# Fitting a minibinder to an F420-dependent enzyme

Greasy side chains, charged groups and exposed backbone lay close together at this site, on a surface assembled from helices, strands and loops. A binder had to cover the nonpolar patches without stranding the polar groups beside them. The target was a bacterial PPOX class probable F420-dependent enzyme of the Rv3369 family. All structures and binding effects here came from structure prediction, so they are plausible estimates rather than measurements.

Target sequence: MPISEEPFVFQASDALHARTLARLEDEQIGWLGTTGRDGFPHAVPVWFLWRDGRVIVFSEPATAKVRNIRADDRVVFHLEGGEDGEQIAVLRGRAAISPEETAAWLDAIGEEYGRKYAGGLEGLHMSLADMAARYTVVLEITPYQLIAW

Starting binder: MREREREREERGGSREQRERIERALKLFRFSHSEAGKEVKSILRTAPYLTKEELKVLRQILILAL

Computed backbone of the complex, before any changes:
């Protein structure tokens, strides 16, 4: 199915959109789907930050998701569906690889990202600096279509 | 007597489990592939895992991908 030609804009007055935005801000695990070799689908869980109308993901440079996005930028990003699948949020969109690395991004968003993942970083015995040194690629996912309920 | 034997066995198992998780964390700093193998082994063989232990193991897998 073709993706929309214009970026999707959430409407704050729409109750479903408002709930979806709250979940994008609060939930820690999303799933990123990419097109693998020979068109075979690939999907992995990611940490992410919703910022300025985009989903931001930090990655190691030599991962399947980075290679796949370089070849085909069409992606799907979705949240986990709750215990019984009662909350669905799927974003179909396009991923871009930022010309700036994670360390530069954290100058602007590190306080917000660090607050969101403080527990995870502590459990992994990692600092934001440790993460930035390893997960140097920044993926920016622009949504073009929302499927939610 | 039997209670103290059970407590020692649980303490020993919990200590062994904690050491396995710490090894996975050490592996994670050097090799996501080896850390992933260790996490999967723990998930298959540990008699029980707390919610906090599961959370750490899951984060290793998430960031390794």
């Amino acid at each position: 199915m073709p993706i929309s030609e214009e970026p999707f804009v959430f409407q704050a007055s729409d109750a479903l959109h408002a709930r979806t935005l709250a979940r994008l801000e609060d939930e820690q695990i999303g799933w990123l789907g990419t097109t693998g070799r020979d068109g075979f689908p690939h999907a992995v869980p990611v940490w992410f930050l919703w910022r300025d109308g985009r989903v931001i993901v930090f990655s190691e440079p030599a991962t399947a998701k980075v290679r796949n996005i370089r070849a085909d930028d069409r992606v799907v990003f979705h949240l986990e569906g709750g215990e019984d699948g009662e909350q669905i949020a799927v974003l179909r969109g396009r991923a871009a690889i930022s010309p700036e690395e994670t360390a530069a991004w954290l100058d602007a968003i590190g306080e917000e990202y660090g607050r969101k993942y403080a527990g995870g970083l502590e459990g992994l015995h990692m600092s934001l600096a440790d993460m930035a040194a390893r997960y140097t690629v920044v993926l920016e996912i622009t949504p073009y279509q929302l499927i939610a309920w | 007597m039997r209670e103290r034997e059970r407590e020692r066995e649980e303490r020993g198992g919990s200590r062994e489990q904690r050491e396995r998780i710490e090894r996975a964390l050490k592996l994670f700093r050097f090799s996501h592939s080896e850390a992933g193998k260790e996490v999967k082994s723990i998930l298959r063989t540990a008699p029980y895992l707390t919610k906090e232990e599961l959370k750490v193991l899951r984060q290793i897998l998430i960031l390794a991908l």

The 65-residue binder used its first helix to meet target L124, H125 and R134. Its third helix and C-terminus ran from target G123 past W47 to the strand carrying V44, P45 and V46. Each mutant was built on the best design so far, the incumbent, and its mutations were kept only if it displaced that design.

## The C-terminus and the helices behind it

F28→E + L65→Q was predicted to destabilize the complex. Binder F28 had made a backbone hydrogen bond to target R134, while L65 lay against target V44 and P45 and bonded through its backbone to target K65. The mutant had no reliable pose, so blaming the loss of two hydrophobic side chains is only an inference.

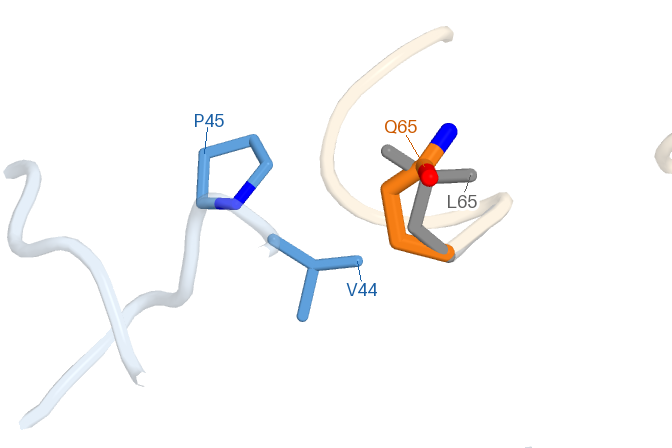
L65→Q beside target V44 and P45, with the old side chain gray, the new one orange and target residues blue. Dashes in these pictures mark polar contacts in a single prediction; the text counts only contacts that most of the models share.

With S31→G + K40→R, predicted affinity rose, giving a new incumbent. Loop position 31 only grazed target R134 before and after, and position 40 made no lasting contact. Binder F28 now packed against target L124 and R134, while binder H32 lost its hydrogen bonds to target E60 and R134. Glycine may have let the end of the first helix settle differently, though the mutations were not separated.

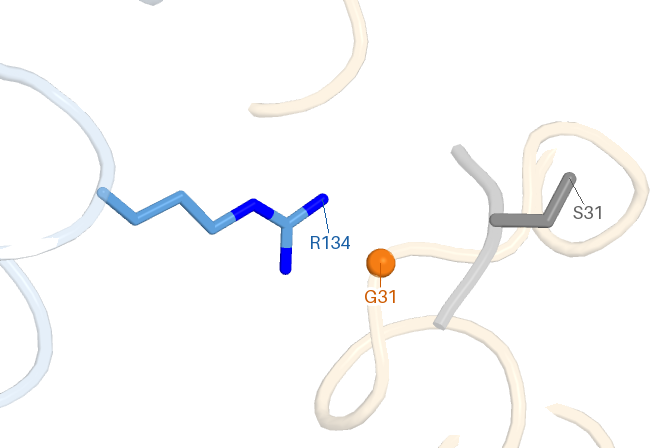
S31→G near target R134, with the old binder laid onto the new pose.

L25→F + L65→K sent predicted affinity sharply down, and no dependable pose emerged. Binder L25 had rested on target L124, where a ring might crowd the fit. A terminal lysine would also bring positive charge to target V44 and P45, close to the target's own K65.

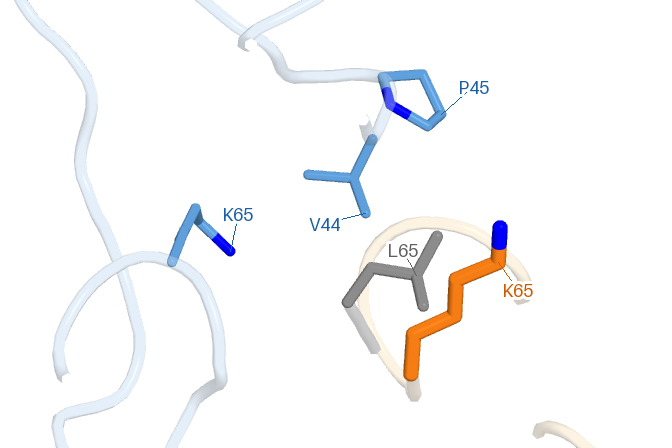
L65→K near target V44, P45 and K65, with the mutant laid onto the earlier pose.

R15→P + S41→D + V56→I was predicted to destabilize the complex and could not be placed with confidence. Only binder V56, against target G123, had been in steady contact. Proline cannot donate a backbone hydrogen bond, so disruption of the first helix at position 15 was one plausible cause.

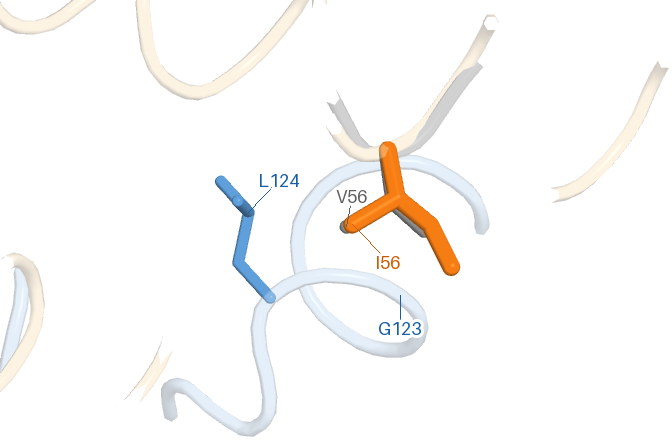
V56→I beside target G123 and L124.

## Around target W47 and the G123–D130 stretch

Predicted affinity rose with E7→I + L25→I + Q59→D, and all three were kept. Binder I25 touched target H125 as well as L124. The shorter D59 preserved the hydrogen bond and packing with target W47, whose indole NH suits a carboxylate, but no longer reached L124. Binder E22 gained a hydrogen bond to target H125, and binder R29 settled against target L124 and M126. Position 7 stayed off the interface.

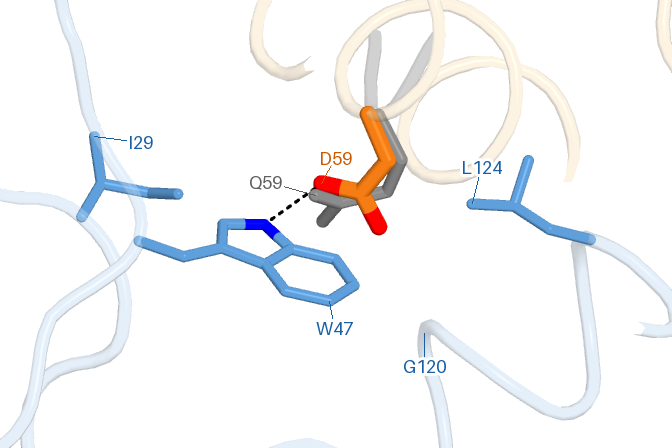
Q59→D among target I29, W47, G120 and L124.

F28→Y + R29→M + I62→N + A64→E was predicted to destabilize the complex severely, leaving no trustworthy pose. Methionine could not reproduce the side-chain hydrogen bond from binder R29 to the target H125 backbone. Asparagine seemed a poor substitute for I62 on the nonpolar patch of target I29, P45 and V46. The added hydroxyl at 28 or the charge at peripheral position 64 could also have contributed.

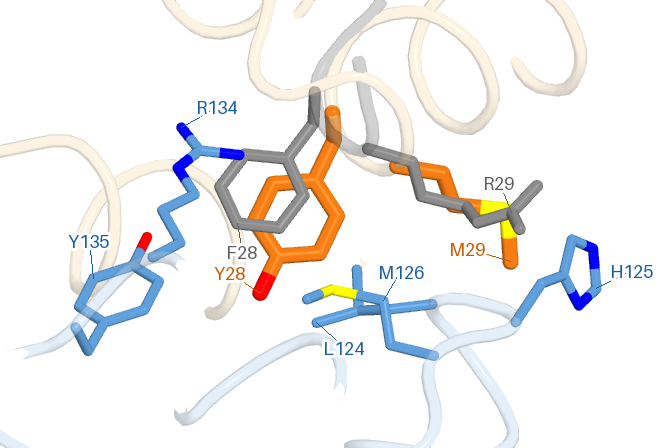
R29→M and F28→Y near target L124, H125, M126, R134 and Y135, with the mutant laid onto the earlier pose.

E9→P + Q17→N + E52→R + V56→I was predicted to stabilize the complex and became the incumbent. Binder I56 packed on target G123 as valine had, R52 just brushed it, and positions 9 and 17 made no steady contact. Binder R29 gained a salt bridge to target D130, a plausible source of the gain, although it and F28 slipped off target L124. Isoleucine at 56 was evidently tolerated, which pointed to its companions in the earlier mutant.

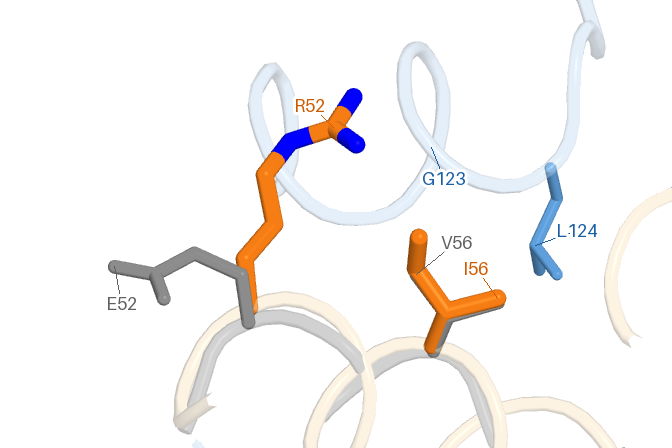
V56→I and E52→R near target G123 and L124.

## The first helix and its neighbours

F30→A + E34→A raised predicted affinity again and was carried forward. Neither position held the target before or after, but binder F28 recovered its packing on target L124. Alanine favors helices, so an indirect effect on the binder's shape was possible.

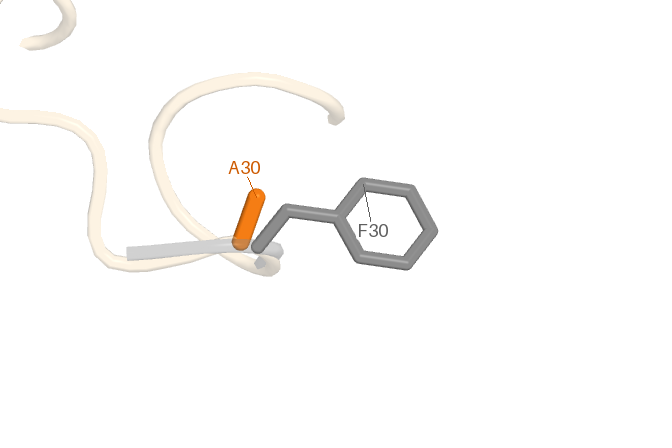
F30→A, with no target residue close enough to be drawn.

Predicted affinity fell with E22→L + R29→I + R52→Y + A64→I. Binder L22 lost the hydrogen bond to target H125. Isoleucine at 29 still lay on target M126 but gave up both the H125 backbone bond and the D130 salt bridge. Positions 52 and 64 remained marginal, so the missing polar links were the likeliest explanation.

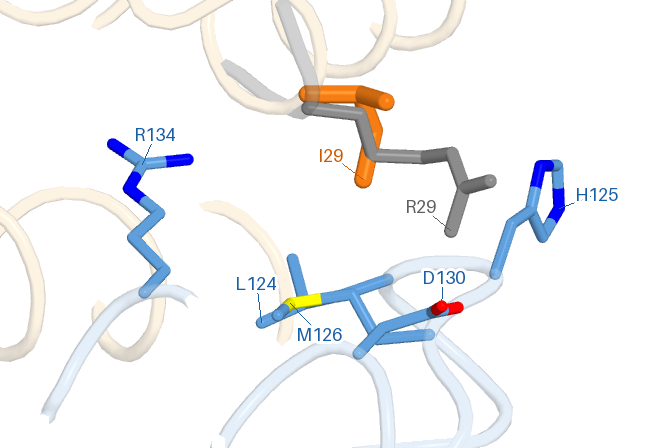
R29→I among target L124, H125, M126, D130 and R134.

I25→L + F28→Y + I56→Y + D59→P brought a steep fall in predicted affinity, with no credible pose. Proline removed the side chain that bonded to target W47 and probably strained the third helix. Tyrosines may also have fitted poorly against target G123 and in the niche that binder F28 occupied, while position 25 simply reverted.

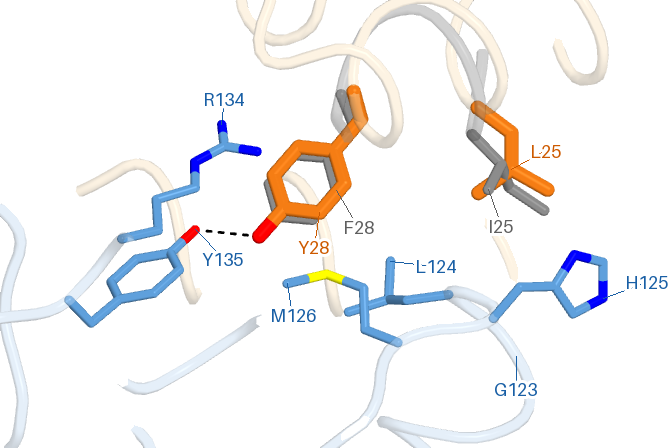
F28→Y and I25→L near target L124, H125, M126, R134 and Y135.

F28→V + D59→S was predicted to destabilize the complex greatly. Binder F28 had packed against target L124, M126 and R134, with a backbone bond to R134; valine merely skimmed target Y135. Serine at 59 left target W47 for L124. New contacts from binder R29, I62 and L63 apparently could not make up for these losses.

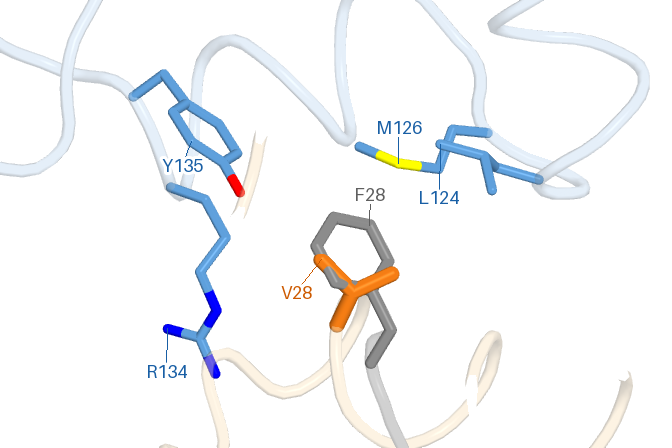
F28→V among target L124, M126, R134 and Y135.

## The third helix and its surroundings

For R29→V + I56→Y + I62→M, predicted affinity dropped a long way and the pose was uncertain. Valine could make neither of the polar links of binder R29. The mutant also put a bulky ring where I56 met target G123, and a flexible chain where branched I62 fitted target I29, P45 and V46. Their separate costs remained unknown.

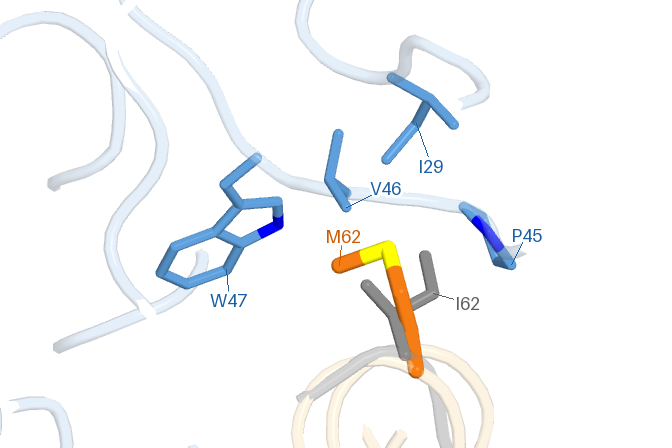
I62→M beside target I29, P45, V46 and W47.

R8→V + Y48→G + A64→M was predicted to stabilize the complex, and it took over as incumbent. Binder loop positions 8 and 48 had no persistent target contact, and M64, like the alanine before it, only grazed target Y135. The contacts did not explain the gain.

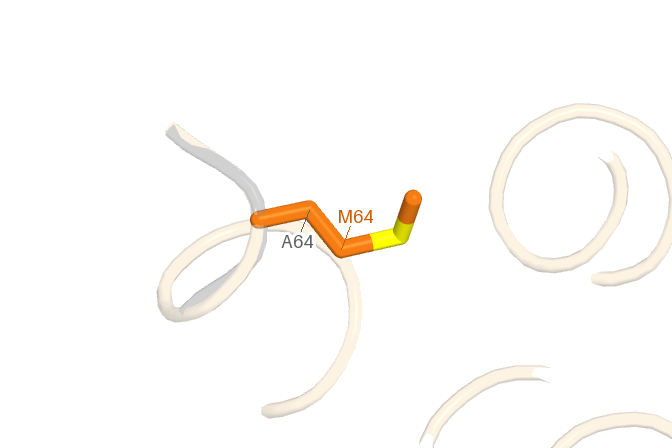
A64→M, with no target residue near enough to be drawn.

## The target H125 loop and the V44–V46 strand

I25→M + R29→K lowered predicted affinity. Binder M25 still covered target L124 and H125, and K29 still bonded to the H125 backbone. However, K29 lost the D130 salt bridge and the packing on H125 and M126, and binder E22 lost its hydrogen bond. Arginine's broad guanidinium group probably served several partners at once better than lysine's single amine could.

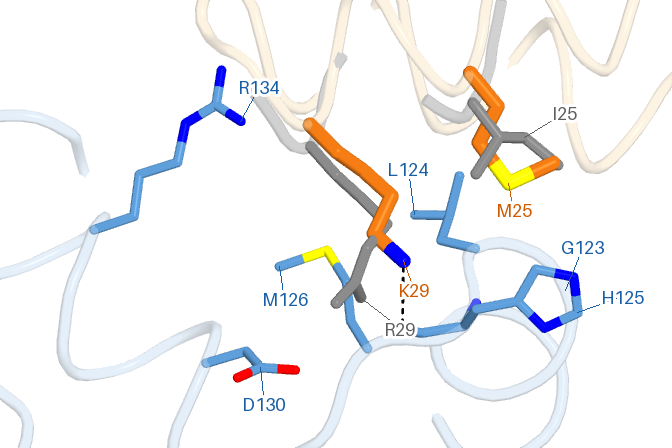
R29→K and I25→M near target L124, H125, M126 and D130.

I56→N + R58→K + L65→A left predicted affinity essentially unchanged, so the incumbent stayed. Binder N56 still sat on target G123, while K58 lost arginine's contact with target I29. A65 kept target V44 and the backbone bond to target K65 but no longer reached P45, and binder I25 came off target H125. These positions appeared to have some latitude.

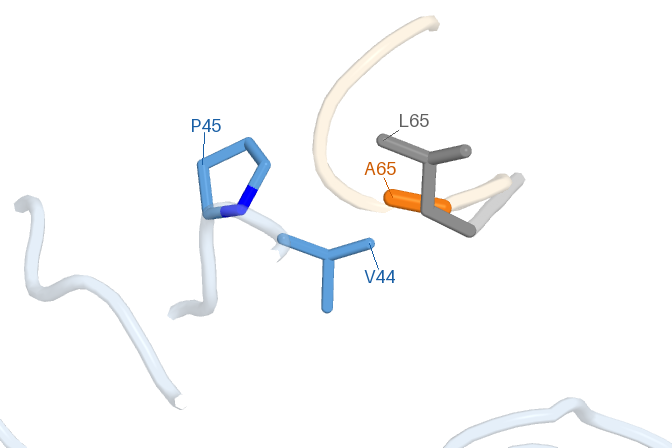
L65→A beside target V44 and P45.

A large predicted destabilization followed I25→F + R29→L. Binder F25 packed on target L124 and H125 as isoleucine had, but L29 made only glancing contacts, with no bond to the H125 backbone or D130. Binder E22 again lost its bond to target H125. D59 gained packing on target L124, which seemed little compensation for that polar network.

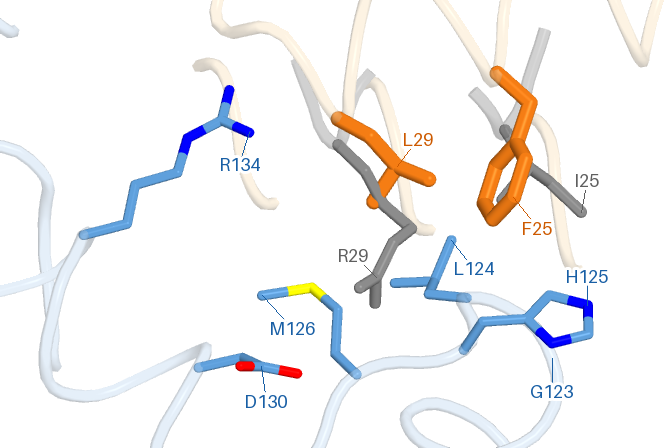
R29→L and I25→F near target L124, H125, M126, D130 and R134.

## Around target R134 and Y135

Predicted affinity fell with F28→H + R29→K + I60→M. Binder H28 kept its backbone bond to target R134 and gained a hydrogen bond to Y135, but packed only on M126. K29 retained both polar links this time, yet again lost its packing. M60 stayed on target L124, and binder L63 lost its backbone bond to Y135. Poorer nonpolar packing may have outweighed the new hydrogen bond.

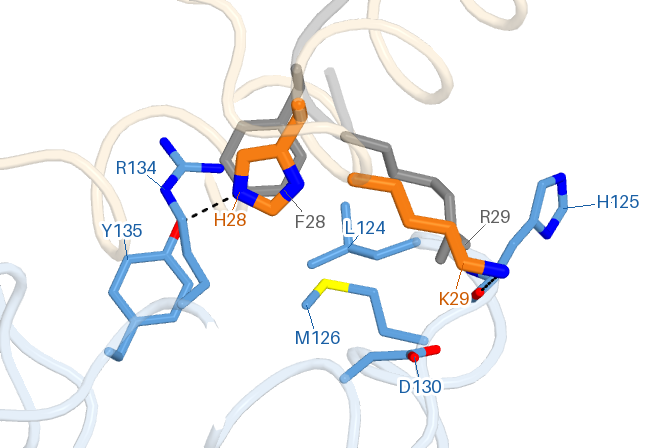
F28→H and R29→K near target L124, H125, M126, D130, R134 and Y135.

E22→A + I62→F + L63→Q was predicted to destabilize the complex badly. Binder A22 let go of target H125, and F62 touched target I29 and P45 but not V46. Q63 kept leucine's contacts with target W47 and Y135, though an amide against those rings probably carried a desolvation cost. Binder D59 also lost its hydrogen bond to W47 while gaining contact with L124.

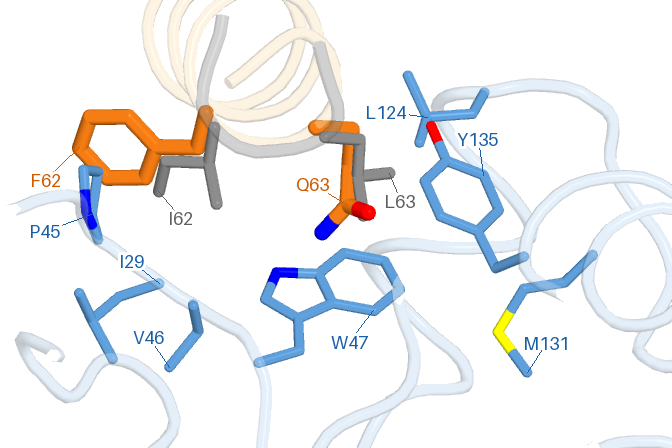
L63→Q and I62→F near target I29, P45, V46, W47 and Y135.

With F28→W + L63→I + L65→V, predicted affinity fell steeply. Binder W28 kept phenylalanine's contacts and added packing and a hydrogen bond with target Y135, while I63 preserved those of leucine. V65 lost target P45, and binder R29 came off target M126. These modest changes did not account for so large a fall, although crowding by tryptophan or helix strain from β-branched residues was conceivable.

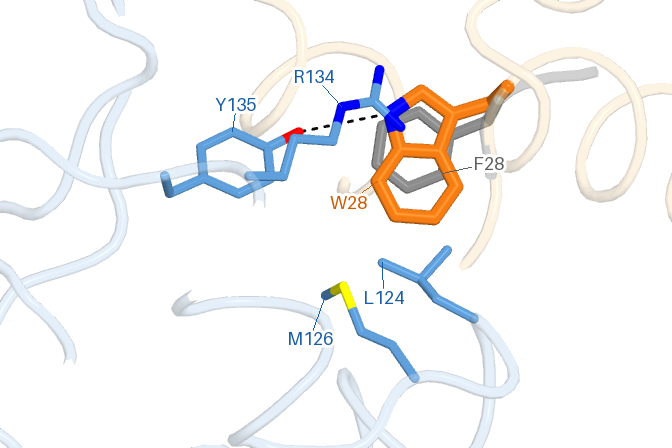
F28→W among target L124, M126, R134 and Y135.

## What the site asked for

The best design was the incumbent established by R8→V + Y48→G + A64→M. It also carried E7→I, E9→P, Q17→N, L25→I, F30→A, S31→G, E34→A, K40→R, E52→R, V56→I and Q59→D. Its predicted affinity was far above that of the start, and its interface was modelled with confidence.

Final binder: MRERERIVPERGGSRENRERIERAIKLFRAGHSAAGKEVRSILRTAPGLTKRELKILRDILILML

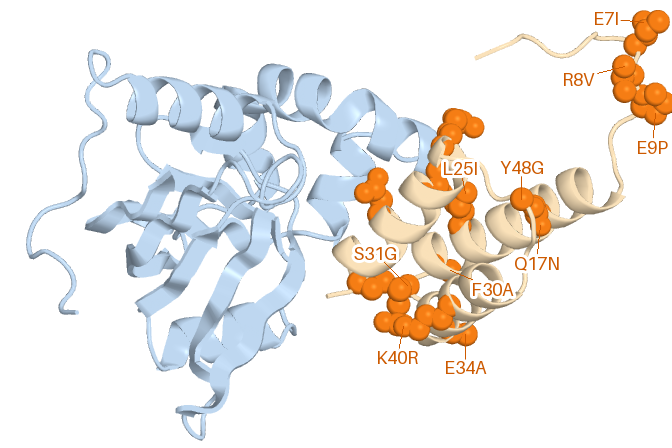
The whole final complex, with the target pale blue, the binder pale orange and side chains that differ from the start as orange spheres.

Mutations always came in groups, so preferences at single positions remain inferences. On the binder's first helix, the predictions favored arginine at 29, linking the target H125 backbone to D130 while lying on M126. They favored phenylalanine at 28 against target L124, M126 and R134, with isoleucine at 25 and glutamate at 22 holding target H125. Every mutant that replaced F28 or R29 fared worse.

On the third helix, they favored aspartate at 59 to accept a hydrogen bond from target W47. Aliphatic residues supplied the packing: I60 on target L124, I62 on target I29, P45 and V46, and L63 on target W47 and Y135. Positions 56 and 58 looked more forgiving, as did 65, where leucine or alanine preserved the backbone bond to target K65.

The predictions argued against proline within the contacting helices, nonpolar replacements at 22 and 29, large rings at 25, 56 and 62, and polar side chains at 62, 63 and 65.